# A helical minibinder against YhcF

A tryptophan sits in a glutamate-rich loop of our target, YhcF, a GntR-family DNA-binding transcriptional regulator from Bacteroidota. The binder lays two helices across this loop and the target helix that follows it.

Target sequence: MMHFENSSQAIYLQIVEYVCEQIIRGEWTEGEKIPSVRELGVALEVNPNTVMRSYEVLKNEQIIFDKRGIGNFVDLEGSERALRYLQKEFTSKALPQVFKTLYLLKMDLEDLKKPFDAFKKKYPTE

Starting binder: MTERERLERLLRRARRRIRLREATIAKLRARLARRAEASGGRPTPDDRALQAWIRLYQEHNAKDEALVRELERRLRELQ

The two are predicted to dock like this:
Amino acid sequence: MMHFENSSQAIYLQIVEYVCEQIIRGEWTEGEKIPSVRELGVALEVNPNTVMRSYEVLKNEQIIFDKRGIGNFVDLEGSERALRYLQKEFTSKALPQVFKTLYLLKMDLEDLKKPFDAFKKKYPTE
Amino acid sequence: MTERERLERLLRRARRRIRLREATIAKLRARLARRAEASGGRPTPDDRALQAWIRLYQEHNAKDEALVRELERRLRELQ
Repeated sequence: MMHFENSSQAIYLQIVEYVCEQIIRGEWTEGEKIPSVRELGVALEVNPNTVMRSYEVLKNEQIIFDKRGIGNFVDLEGSERALRYLQKEFTSKALPQVFKTLYLLKMDLEDLKKPFDAFKKKYPTE
Repeated sequence: MTERERLERLLRRARRRIRLREATIAKLRARLARRAEASGGRPTPDDRALQAWIRLYQEHNAKDEALVRELERRLRELQ
């Protein structure tokens, strides 16, 4: 489950990223029904209106779609679009902070190669 | 990629989805149990929402379990 803590990002955007993560990790697959606004709100302990706003962003990004009277579903190209969304958010928001930290600590990009290679060996991919 | 390798990849992916969903179901059930203790056992609309999520995942896992059985059958046929 997702934990909302000392993040500068608005809660509804954190929920957008949570949904994208479920899709790219494969827990929610293309064409499958996903939890309703209420179901997700209860589980994450978040106001349903905030989840609704998150689902509107996801629909606008064509990551999910609504079937009238039935629910929300992962778009048939939803995994690719979710990945691109997360890559764009990482590149635009997280990566500049990483670069600033590396610069201030007098570290080089090459210093990240070994730690990242080690991480990939431990992180389950399939 | 060979047909065997393709089927094996699909099988690993389906099994992984089942495991991920089972973990979430377990968390949701644990939460429902704690809520029942606090509320004296009467289900609320929030409890029904969590139960609905569990049923959704059970439905998805039933499809993936059927897929696993079919993929296992096809892999045996390639032997």

Every structure and every change in binding here comes from calculation, not experiment. Each mutant is compared with the reference, the best design so far, which is initially the starting binder. Substitutions always refer to the binder.

## The rim and centre of the site

Problem: What does R16Q, in helix 1, do?

Solution: It is predicted to be neutral, so the reference stays. Arg16 hydrogen-bonds to the backbone of target Arg25, while glutamine finds no lasting contact. Losing that bond may be offset by separating two positive charges.

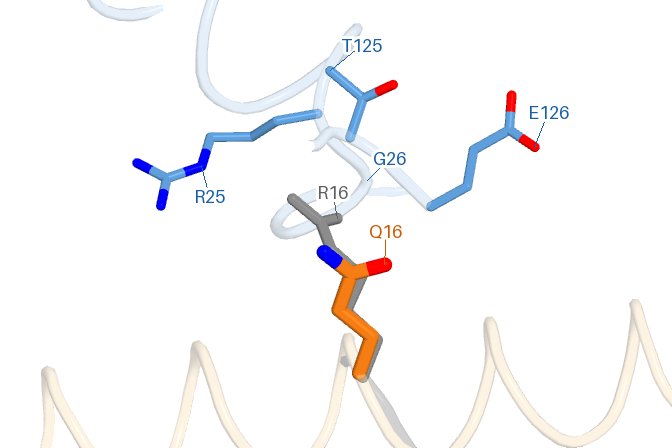
R16Q near target Arg25 and Glu126, with the old side chain gray, the new one orange and target residues blue. Only one of the repeated predictions is pictured each time, with dashes for its possible hydrogen bonds; some don't hold up in repeat predictions, and the text doesn't count them.

Problem: How does H60R, in helix 2, fare?

Solution: It comes out behind in the prediction. His60 rests against target Glu32 and hydrogen-bonds to the Lys33 backbone. The mutant cannot be placed reliably; arginine may be too long here.

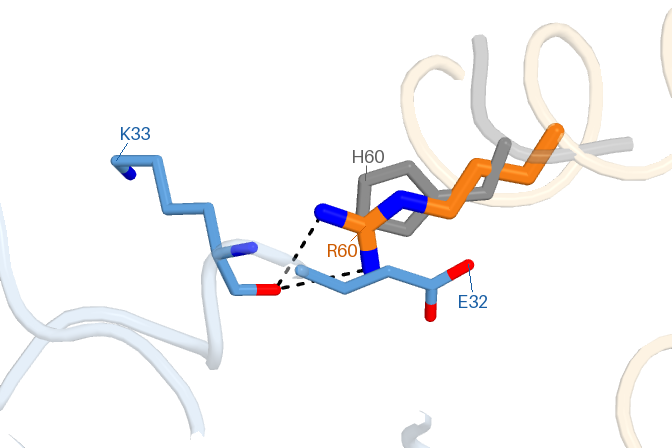
H60R beside target Glu32 and Lys33.

Problem: What about D46E, in the same helix?

Solution: The mutant is expected to be a weaker binder. Asp46 pairs with target Arg38 and touches Val42. With glutamate the docking is uncertain, suggesting that reach matters as well as charge.

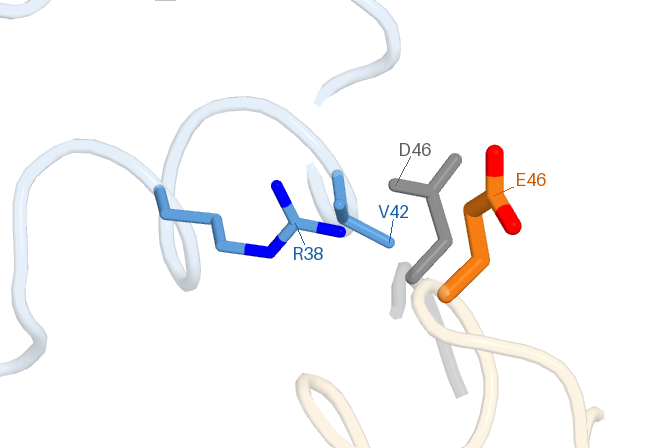
D46E beside target Arg38 and Val42.

Problem: What happens a turn along, with A49N?

Solution: The modelled interface deteriorates. Ala49 lies against target Glu39 and Val42, where a larger, polar amide plausibly lacks room. No dependable arrangement emerges.

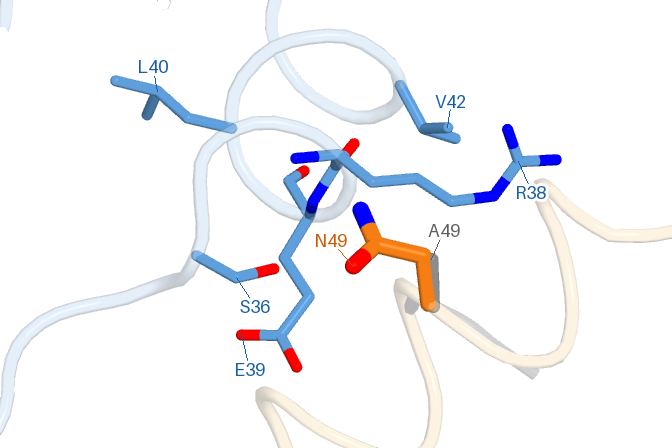
A49N overlaid on the earlier pose, near target Arg38, Glu39 and Val42.

Problem: Back in helix 1, what does R21L bring?

Solution: It is predicted to be deleterious. Arg21 forms a salt bridge with target Glu32 and a hydrogen bond to the Glu27 backbone. Leucine's side chain can make neither, and the mutant's position is unresolved.

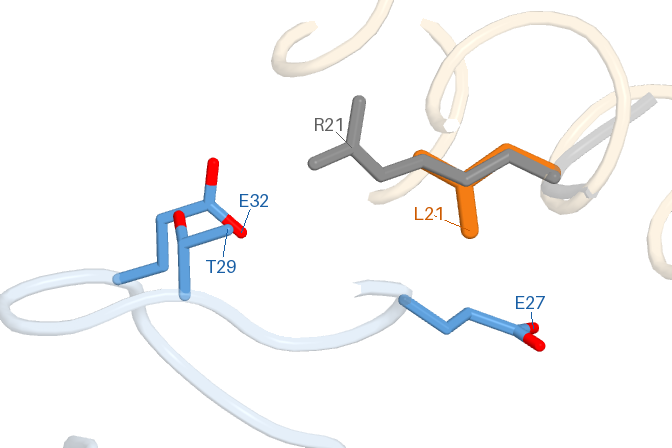
R21L overlaid on the earlier pose, near target Glu27 and Glu32.

Problem: And R13Y, earlier in that helix?

Solution: Predicted binding is about unchanged, and the reference stays. Arg13 packs and pairs with Glu126, the target's last residue; tyrosine has no consistent partner. A salt bridge to a probably mobile chain end may be worth little.

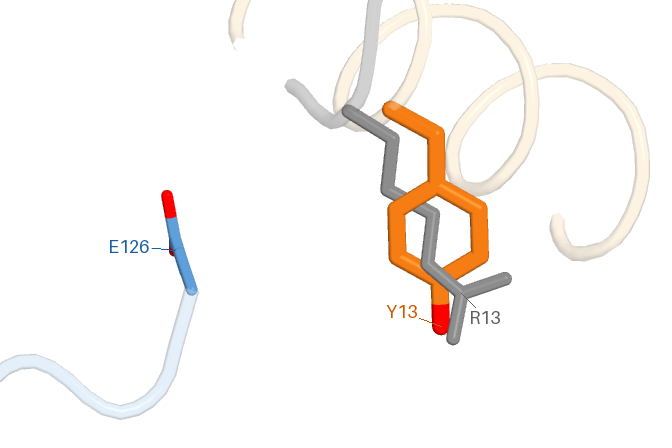
R13Y near target Glu126.

## The middle of helix 2

Problem: What is the effect of L56M?

Solution: The mutant is predicted to bind much more tightly and becomes the reference. Methionine lies on target Lys33, Ile34 and Pro35, just as leucine does, and its flexible, unbranched chain may fit them better. Meanwhile, binder Arg17 leaves target Gly26, and binder Arg21 and His60 lose their hydrogen bonds to the target backbone. The contacts alone do not explain the gain.

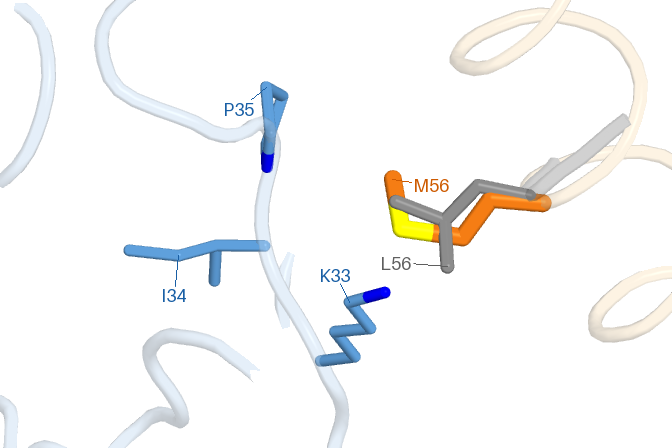
L56M against target Lys33, Ile34 and Pro35.

Problem: What does methionine do a turn earlier, in A52M?

Solution: It comes out far behind in the prediction. Ala52, which touches target Glu39 in the starting design, may leave little room for a long side chain. The mutant has no trustworthy placement.

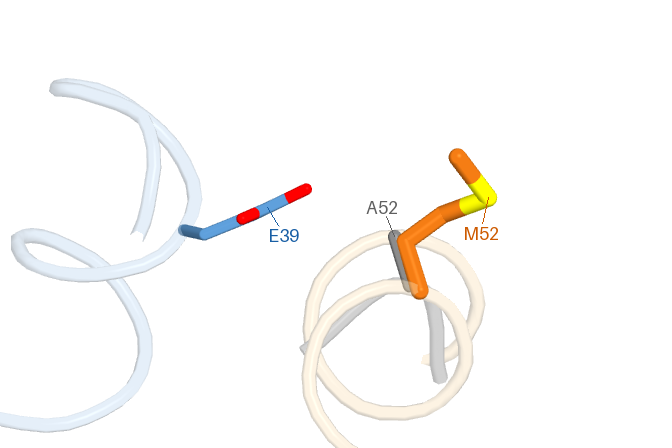
A52M beside target Glu39.

## The faces of both helices

Problem: How does the charge reversal R21E fare?

Solution: The mutant is expected to be a much weaker binder. Arg21 still pairs with target Glu32 in the reference, and glutamate would probably repel that partner. The docking becomes unclear.

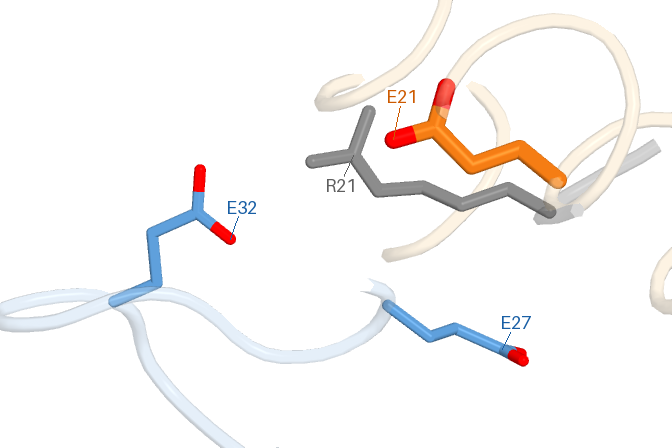
R21E overlaid on the earlier pose, near target Glu27 and Glu32.

Problem: What follows from A49I?

Solution: The modelled interface deteriorates sharply, with no reliable arrangement. Ala49 now sits against target Arg38 and Glu39. Isoleucine, like asparagine, may crowd the target helix, so polarity is unlikely to be the only difficulty.

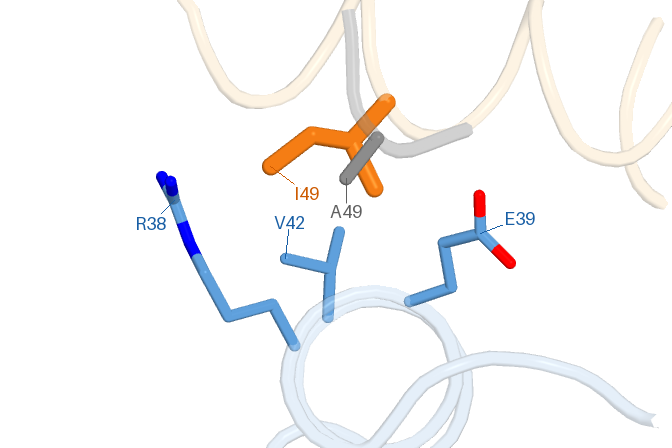
A49I beside target Arg38, Glu39 and Val42.

Problem: What about R17W, in helix 1?

Solution: It is predicted to be strongly deleterious. Arg17 leans on target Thr29, and the mutant cannot be located with confidence. A rigid indole may fit this polar loop less readily than a flexible chain.

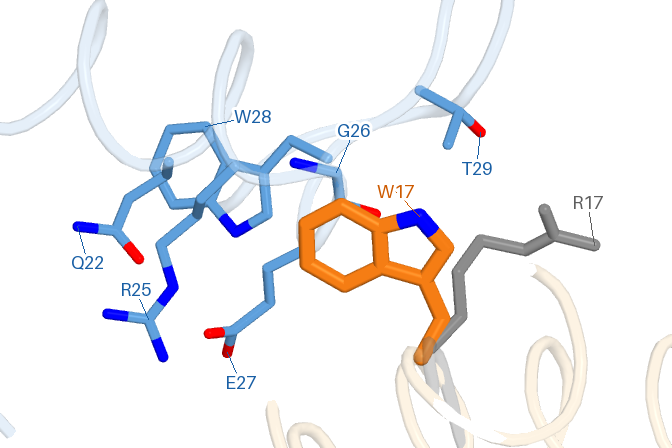
R17W overlaid on the earlier pose, near target Arg25 through Thr29.

Problem: What does H60R do with Met56 in place?

Solution: This mutant is predicted to bind far more weakly. Arginine keeps histidine's packing against target Glu32, adds a salt bridge to it and hydrogen-bonds to the Lys33 backbone. However, binder Met56 loses touch with target Lys33 and Ile34. The new polar contacts may cost more valuable packing, again suggesting that arginine fits poorly.

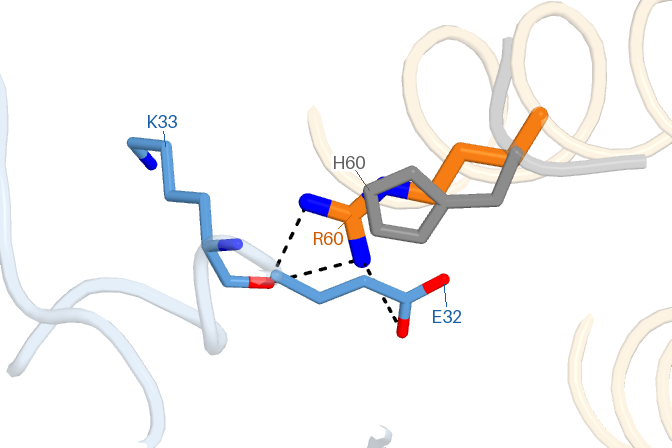
H60R beside target Glu32 and Lys33.

Problem: What happens with R9E, early in helix 1?

Solution: It falls far behind in the prediction. Arg9 only grazes target Glu126, and glutamate brings a like charge near it, while binder His60 regains its bond to the Lys33 backbone. Repulsion may contribute, but these contacts hardly explain so large a loss.

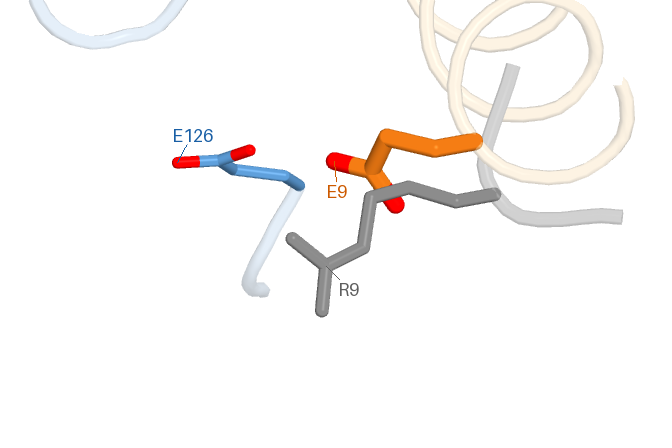
R9E near target Glu126.

Problem: How does A49G compare?

Solution: The mutant is expected to be a far weaker binder, and its docking is uncertain. Glycine removes the methyl group resting on target Arg38 and Glu39, and may loosen the binder helix. With larger residues also behind, alanine seems the matching size.

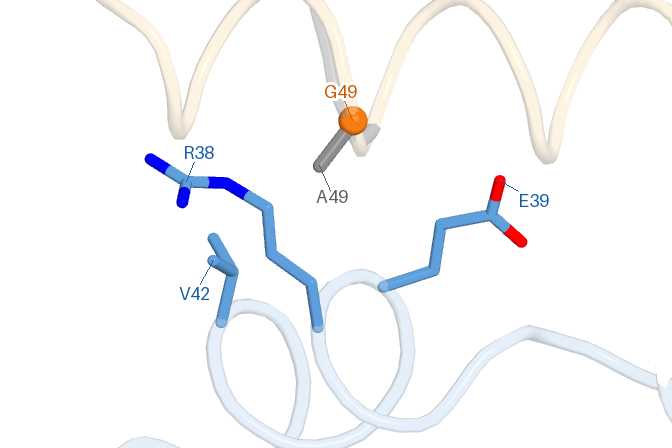
A49G overlaid on the earlier pose, near target Arg38, Glu39 and Val42.

## The target helix end and the acidic loop

Problem: What does R31Q, late in helix 1, do?

Solution: It is predicted to be beneficial and joins Met56 in the reference. Arg31 hydrogen-bonds to the backbone of target Val42 and Ala43, packs against Ala43 and Glu45, and forms a salt bridge with Glu45. Glutamine keeps only the Val42 bond. A shorter, neutral chain may be cheaper to hold in place, though the contacts do not account for the gain.

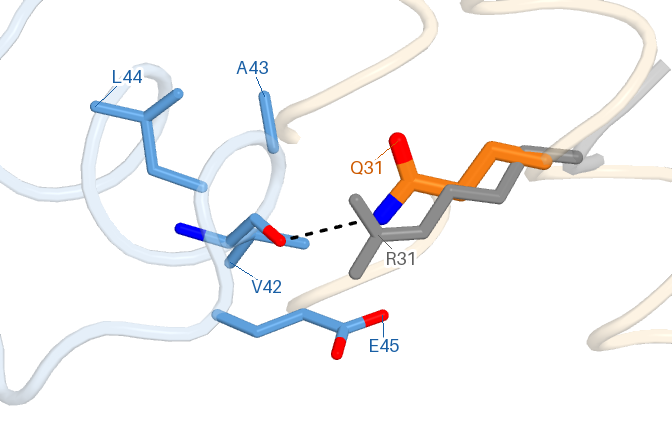
R31Q beside target Val42 through Glu45.

Problem: What is the effect of Y57R, in helix 2?

Solution: The modelled interface deteriorates greatly. Tyr57 hydrogen-bonds to target Glu27 and Trp28 and packs against Glu27. Arginine instead reaches the Glu27 backbone and pairs with Glu32, while binder Leu20 gains contact with target Arg25. These apparently cannot replace the ring's packing and the bond to Trp28.

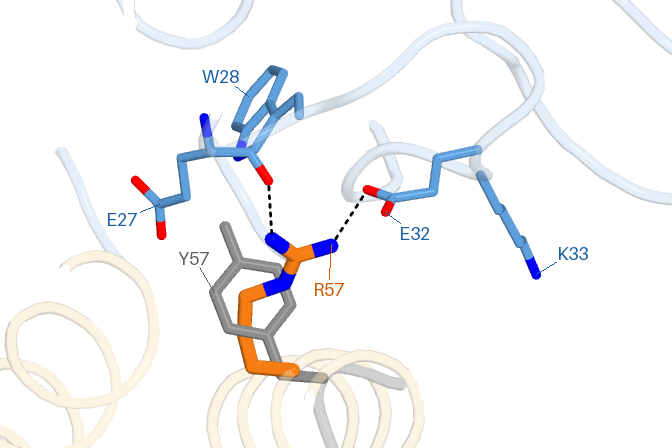
Y57R among target Glu27, Trp28, Glu32 and Lys33.

Problem: How does R21N fare?

Solution: The mutant is predicted to bind much more weakly and has no dependable placement. Asparagine is polar but cannot reproduce the salt bridge to target Glu32. Together with leucine and glutamate, it points to a need for a long, positive side chain.

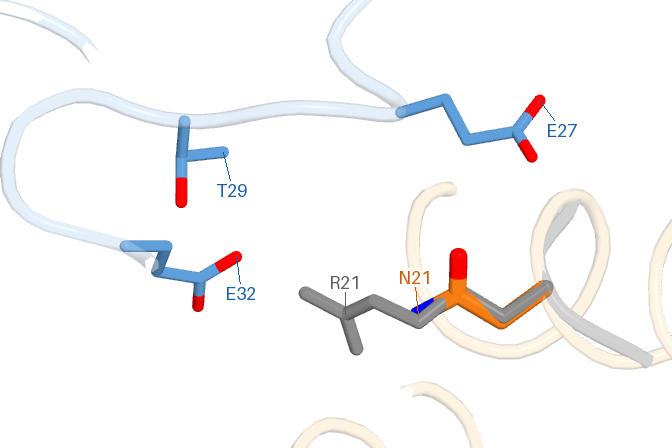
R21N overlaid on the earlier pose, near target Glu27 and Glu32.

## The whole interface

The best design carries L56M and R31Q. It comes out far ahead of the start in the prediction, with a confidently modelled interface.

Final binder: MTERERLERLLRRARRRIRLREATIAKLRAQLARRAEASGGRPTPDDRALQAWIRMYQEHNAKDEALVRELERRLRELQ

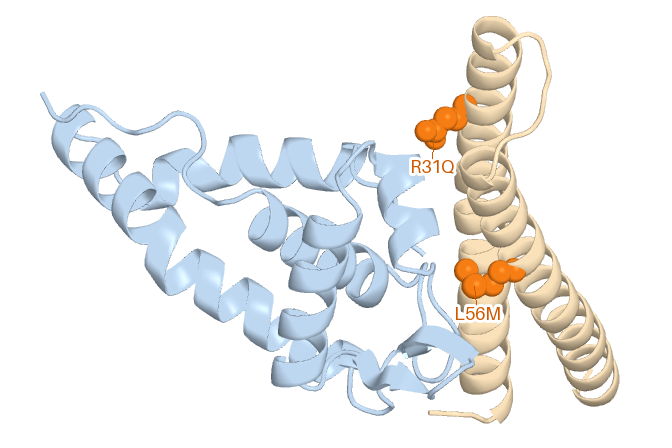
The final complex, with the target pale blue, the binder pale orange and the side chains that differ from the start as orange spheres.

At the centre, the predictions favor a flexible, nonpolar methionine at binder position 56, over target Lys33, Ile34 and Pro35. Beside it, binder Trp53 covers target Pro35, Glu39, Leu40 and Ala43, and binder Leu50 meets target Val42 and Ala43, though neither is tested by substitution. Against the target helix, the predictions favor alanine at binder positions 49 and 52, a short acid at 46 for target Arg38, and neutral glutamine at 31.

At the loop, they favor binder Tyr57 for target Glu27 and Trp28, with binder Arg21 and the compact His60 facing target Glu32. Binder positions 13 and 16 tolerate the uncharged replacements tried.

The predictions disfavor extra bulk at binder positions 17, 49 and 52, glycine at 49, an acid at 9, a longer acid at 46 and loss of the positive charge at 21. They also disfavor arginine at 57 or 60, where an added salt bridge comes with lost packing.